The target is a LicD family protein from Sellimonas intestinalis, possibly a single domain of it, and the starting design is a 66-residue helical minibinder.

Target sequence: MREITELKELQKIELEMLQEIDKICRHYHIRYYLAGGTLLGAVRHQGFIPWDDDIDIAMPREDYEQFIKIMSHKKHPIYKLLAIECTKGYPYTFAKVVDTRTRLVEEIGKDLHQMGVFIDIFPIDGMGNQKEKAMQRLMKIIRLRSRIWEAALKKR

Starting sequence: SPKEEFAEEVVAVLAKAIEEGEEEDFKALIKTGWLQKIFKLTLEQVEELIEALENKDPEAFRKVLQ

Predicted complex (target, then binder):
């Protein structure tokens, strides 16, 4: 098991994980979007879950459910799925994909499960199956997150 | 505290979203789990956020984020 101690190494492993997730999604025709890694408030405020500037994945709810079904039944040899739908004791409504070859050092980040490098996957309701409308929905969600971020910056 | 200040900003954005008729977009944001991650909320608390939003009750929403 490989302990990860540097941000650049973390980012490289996350990119490798994203490449495999992309391969799976393309094979099973699962839509996903890169939401842009903004760690608004969480890194700056300490005591929030550590979050690098890298990759967040968003999926339409239906694609998210399909992804969970596939990953929970066709277990990948390296990447483990954690999700409320299939993981006892997992507390979040969003999924994590974890690189089981790795362990995050306590000083880089912590999770309830104290596990390896991960990518979070967020479900988005109401995106539908039309590309233009799905993008409009995603952009509205991103805009709301940005409003929260901008307001927090002004108070700081 | 920084967490309380962040909660105030979330509530302010919620209030604005209600005024602009964007309640369903804010509900989708809650359902992503993003706020759950940031505030380390339980599943019950996430449901309470959704209920507060449906009631258009920013103060109930704030109380969950405390």
């Amino acid at each position: 098991m490989r302990e990860i101690t540097e941000l650049k190494e973390l980012q490289k492993i996350e990119l490798e994980m994203l490449q495999e997730i992309d391969k799976i999604c393309r094979h099973y025709h699962i839509r996903y979007y890169l939401a842009g890694g903004t760690l608004l408030g969480a890194v700056r405020h300490q005591g929030f879950i550590p979050w690098d500037d890298d990759i967040d994945i968003a999926m339409p709810r239906e694609d998210y459910e399909q992804f969970i079904k596939i990953m929970s039944h066709k277990k990948h040899p390296i990447y483990k799925l954690l999700a409320i739908e299939c993981t006892k004791g997992y507390p979040y409504t969003f999924a994590k994909v974890v690189d089981t070859r790795t362990r995050l050092v306590e000083e880089i980040g912590k999770d309830l499960h104290q596990m390896g490098v991960f990518i979070d996957i967020f479900p988005i309701d109401g995106m539908g199956n039309q590309k233009e409308k799905a993008m409009q929905r995603l952009m509205k969600i991103i805009r709301l997150r940005s409003r929260i971020w901008e307001a927090a910056l002004k108070k700081r | 505290s920084p967490k309380e200040e962040f909660a105030e900003e979330v509530v302010a954005v919620l209030a604005k979203a209600i005024e602009e008729g964007e309640e369903e977009d804010f509900k989708a944001l809650i359902k992503t789990g993003w706020l759950q991650k940031i505030f380390k909320l339980t599943l019950e608390q996430v449901e309470e956020l959704i209920e507060a939003l449906e009631n258009k009750d920013p103060e109930a929403f704030r109380k969950v984020l405390q």

None of these binders has been made or tested; structures and outcomes alike are computed.

The binder's first two helices lie along a target helix. Binder F6, V10, V13, F26, A28 and L29 cover a largely nonpolar strip running from target I141 to A152, while binder E20, E22 and D25 pair with nearby target arginines. In helix 3, binder W34 rests on target R145 and I148, Q36 hydrogen-bonds to target P91 and T93, and K37 pairs with target D120. Each candidate is made from the running best, at first the starting design, and compared with it.

Would the E24->L variant be a stronger or a weaker candidate for binding the target?

Prediction: Much weaker. In helix 2, glutamate and leucine alike only graze target R137, though binder L29 loses its contact with target R145. Removing a negative charge near an arginine may hurt, but the contacts do not explain so large a drop.

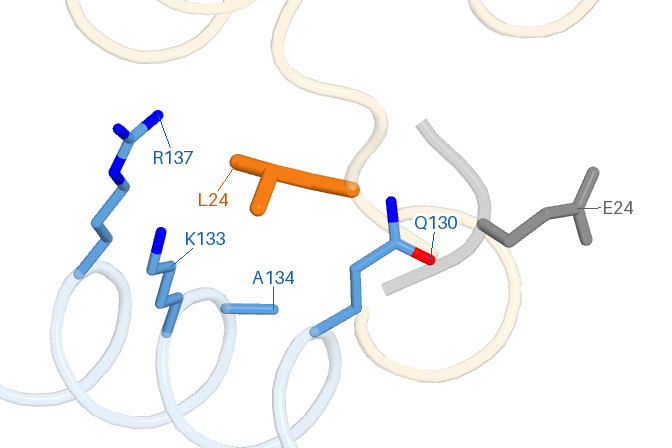
E24->L near target K133 and R137, with the old binder laid onto the new pose, the old side chain gray, the new one orange and target residues blue. These views use one predicted model apiece and draw its polar contacts as dashes; some don't hold up in repeat predictions, and the text doesn't count them.

What is the net effect on binding of G33->W?

Prediction: A large loss. Binder G33, in the loop between helices 2 and 3, lightly brushes target T93, F94 and F122. With tryptophan there, the binder finds no reliable placement. Perhaps the ring has no room, or the turn needs glycine's backbone freedom.

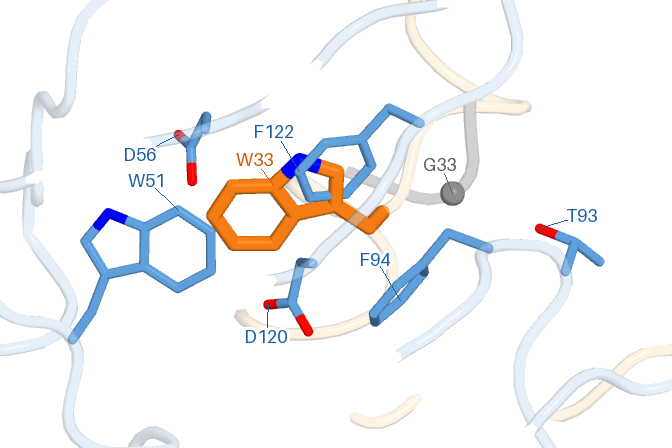
G33->W, laid onto the earlier design's pose, near target T93, F94 and F122.

After E9->T/E22->N/G33->Y, does the binder bind more or less avidly?

Prediction: Far less avidly, and how it docks becomes uncertain. Binder E9 had rested on target A151, and binder E22 had paired with target R143 and R147, which neutral asparagine cannot do by charge. Another ring at position 33 is suspect, but the swaps cannot be separated.

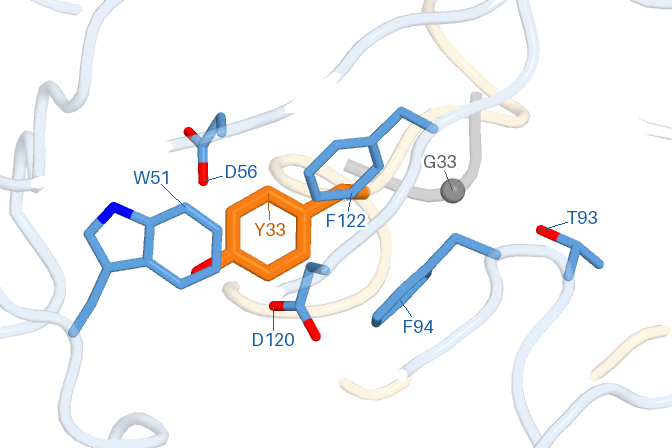
G33->Y, laid onto the earlier design's pose, near target T93, F94 and F122.

True or false: D25->E makes the binder weaker.

Prediction: False; binding barely shifts. The longer acid in helix 2 keeps the salt bridge to target R137, adds one to target K140 and reaches target I141. Either acid seems to suit this basic patch, so D25 stays.

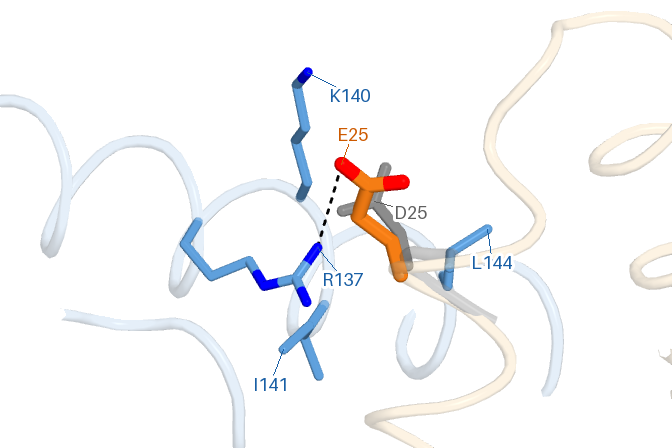
D25->E beside target R137, K140 and I141.

Would T32->S make a stronger or a weaker candidate?

Prediction: Stronger, it seems. At the end of helix 2, threonine presses on target F122, whereas serine only skims that region. Binder L29 gains target I141 and L144, and binder W34 trades target I148 for A35. Dropping a methyl group may let these neighbours settle better. The running best now carries S32.

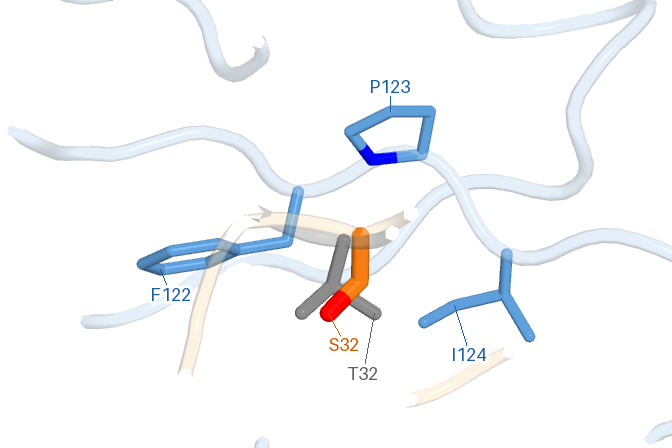
T32->S beside target F122, P123 and I124.

What is the net effect on binding of E5->Q/F26->L/Q36->L?

Prediction: Essentially none. Binder Q5 leans on target K155, which glutamate hardly reached, and binder L26 holds target L144 as phenylalanine did. Binder L36 keeps target Y92 but cannot make glutamine's hydrogen bonds to target P91 and T93. Those bonds may be dispensable, or the other swaps may compensate. None is kept.

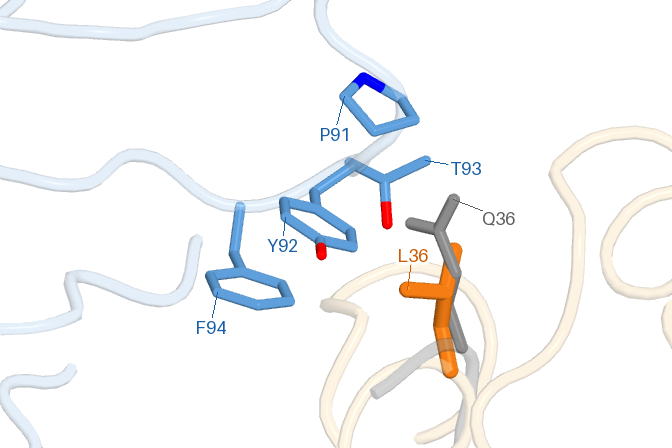
Q36->L beside target P91, Y92 and T93.

After K31->R, does the binder bind more or less avidly?

Prediction: Apparently neither. Both bases reach from helix 2 to form a salt bridge with target D125. Arginine also comes close to the like-charged target R61, which may offset binder E22's new contact with target K140. The running best is unchanged.

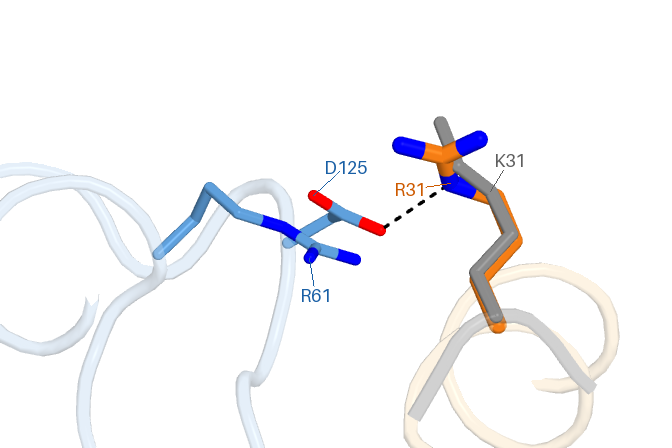
K31->R with target R61 and D125.

True or false: G33->M makes the binder weaker.

Prediction: True, and by a wide margin. Where glycine fitted beside target T93, F94 and F122, methionine leaves no dependable docked structure. Even a flexible side chain fares like the rings, suggesting a need for minimal size or glycine's backbone shape.

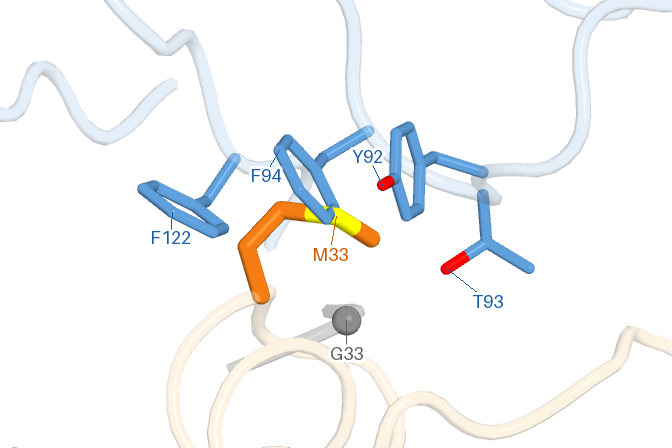
G33->M, laid onto the earlier design's pose, near target T93, F94 and F122.

Would E5->L make a stronger or a weaker candidate?

Prediction: Neither; it seems equivalent. Early in helix 1, glutamate only grazes target K155, and leucine finds no lasting partner. A few contacts lapse elsewhere, including binder K31's bridge to target D125, without evident cost. E5 stays.

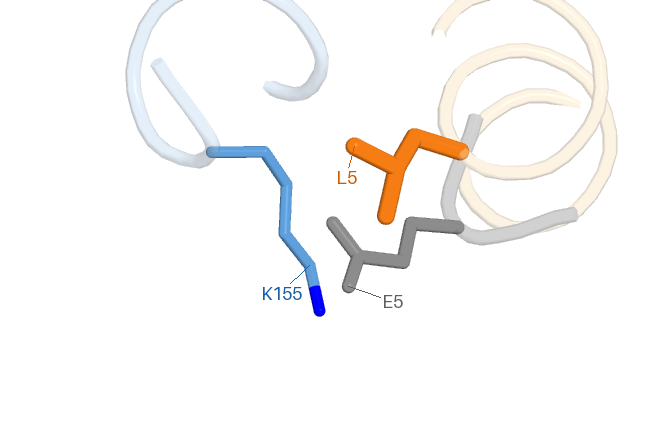
E5->L near target K155.

What is the net effect on binding of L29->E?

Prediction: A heavy loss. Leucine in helix 2 nestles among target I141, L144 and R145. Glutamate keeps the latter two and forms a salt bridge with R145, but target I141 loses touch with it and with binder A28 and W34. The ion pair probably cannot repay the cost of burying a charge on this greasy surface.

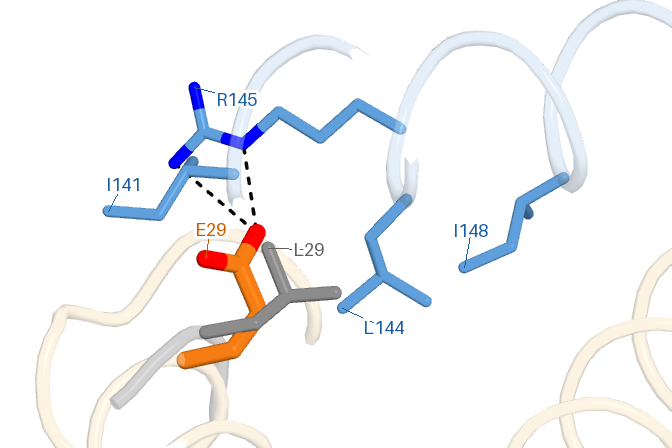
L29->E among target I141, L144 and R145.

After E9->R/E20->S/L43->V, does the binder bind more or less avidly?

Prediction: Binding looks unchanged. Binder R9 still rests on target A151, but gives up the salt bridge to target K155 and nears the like-charged target K154. Binder S20 drops the bridge to target R147. In helix 4, the shorter V43 largely withdraws from target I84, P91 and Y92. The contacts do not explain this tolerance, and the swaps are left behind.

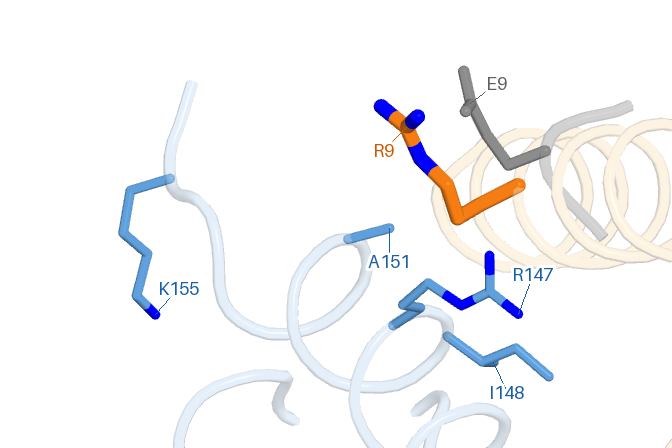
E9->R near target A151 and K155.

True or false: F6->L makes the binder weaker.

Prediction: False; little changes. Phenylalanine in helix 1 covers target I148 and A152, which the smaller leucine scarcely reaches. Binder W34 regains target I148, perhaps compensating. F6 stays.

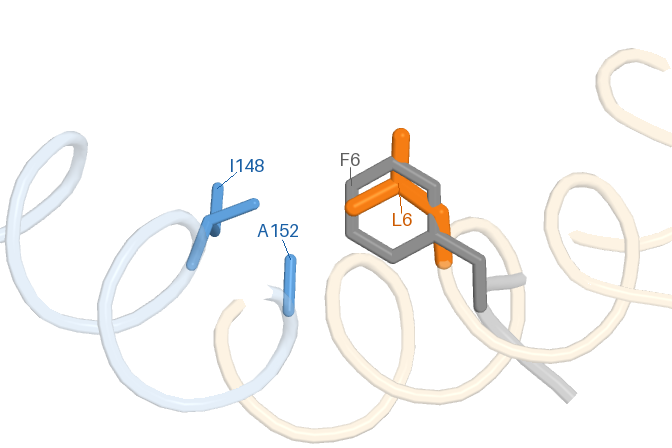
F6->L beside target I148 and A152.

Would I38->K make a stronger or a weaker candidate?

Prediction: Stronger. Isoleucine in helix 3 has no consistent partner, whereas lysine lies against target W149. Its long chain and positive tip plausibly suit an aromatic ring. Binder L35 also gains target I148 and W149, and binder W34 gains target A58. K38 joins S32 in the running best.

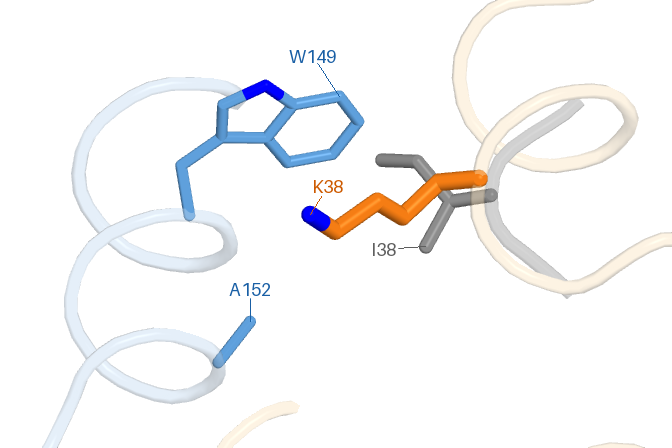
I38->K beside target W149 and A152.

What is the net effect on binding of K16->T?

Prediction: No appreciable effect. Lysine and threonine both touch target R147 from helix 1, so this position seems to need neither length nor charge. K16 stays.

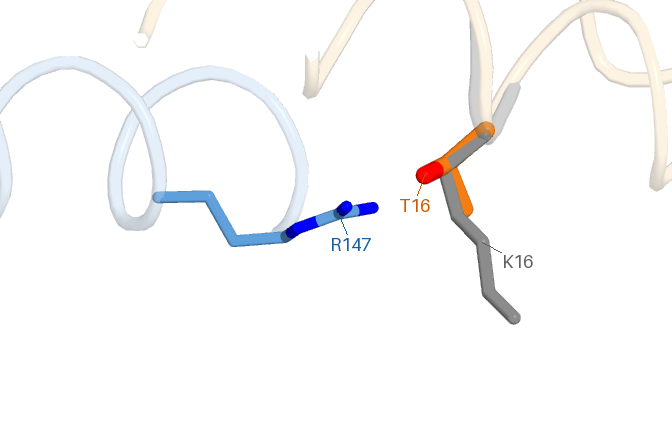
K16->T beside target R147.

After V10->I/E23->A/K31->R, does the binder bind more or less avidly?

Prediction: More avidly, it seems. Binder I10 meets target I148 as valine did, with more nonpolar bulk. Binder position 23 has no stable contact before or after, and binder R31 keeps the bridge to target D125 while nearing target R61. Binder E5 and E9 gain contacts with target K155. K31->R alone was neutral on an earlier design, hinting at the other swaps, but none can be singled out. All three enter the running best.

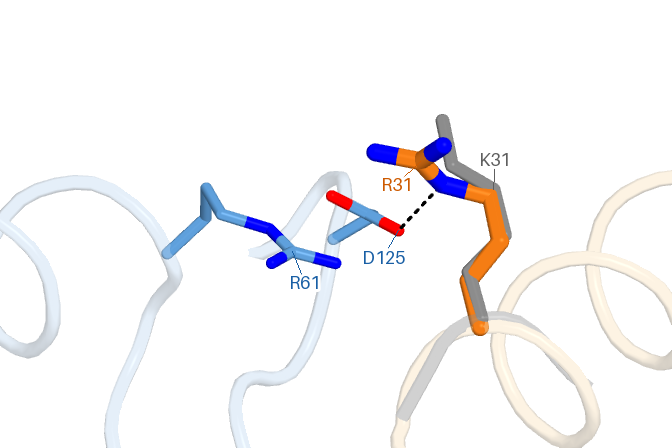
K31->R with target R61 and D125.

True or false: F6->M makes the binder weaker.

Prediction: False; binding holds about level. Methionine keeps target A152 but releases target K155, which also loses its hydrogen bond with binder E5 and its salt bridge with binder E9. This end of the interface seems forgiving, and F6 stays.

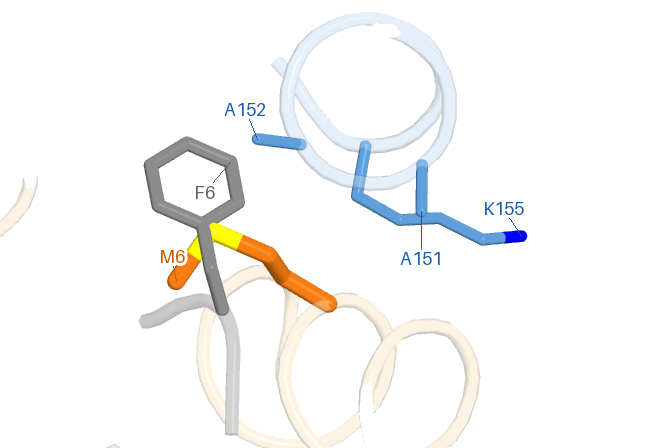
F6->M near target A152 and K155.

The best design overall carries V10->I/E23->A/K31->R/T32->S/I38->K. It is predicted to bind far better than the starting design, with a confidently modelled interface.

Final sequence: SPKEEFAEEIVAVLAKAIEEGEAEDFKALIRSGWLQKKFKLTLEQVEELIEALENKDPEAFRKVLQ

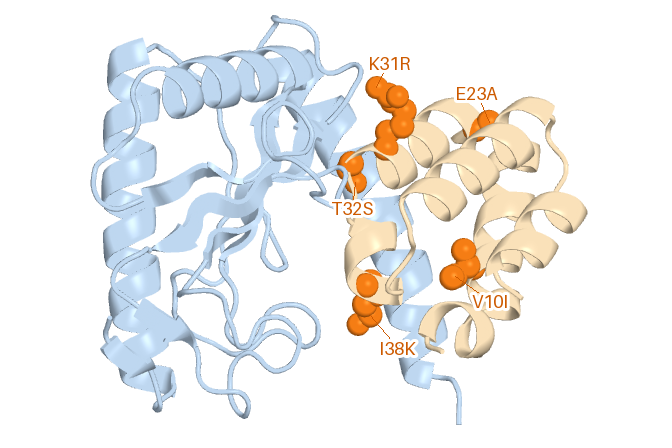
The final complex, with the target pale blue, the binder pale orange and the side chains that differ from the start as orange spheres.

For this target, the predictions favor nonpolar cover along I141, L144 and I148, supplied by binder I10, V13, F26 and especially L29. They favor a compact turn, with serine at binder position 32 and glycine at 33, and lysine at 38 against target W149. Binder W34 fills a site lined by target A58, F122, I124 and I142, though it was never varied.

Around this core, the modelled charges are mostly complementary: binder E20, E22 and D25 meet target R137, K140 and R147, while binder R31 and K37 meet target D125, D56 and D120. Binder positions 5, 6 and 16 appear tolerant. The predictions disfavor bulk at binder position 33, an acid at 29 and leucine in place of E24, and an added salt bridge alone does not promise a gain.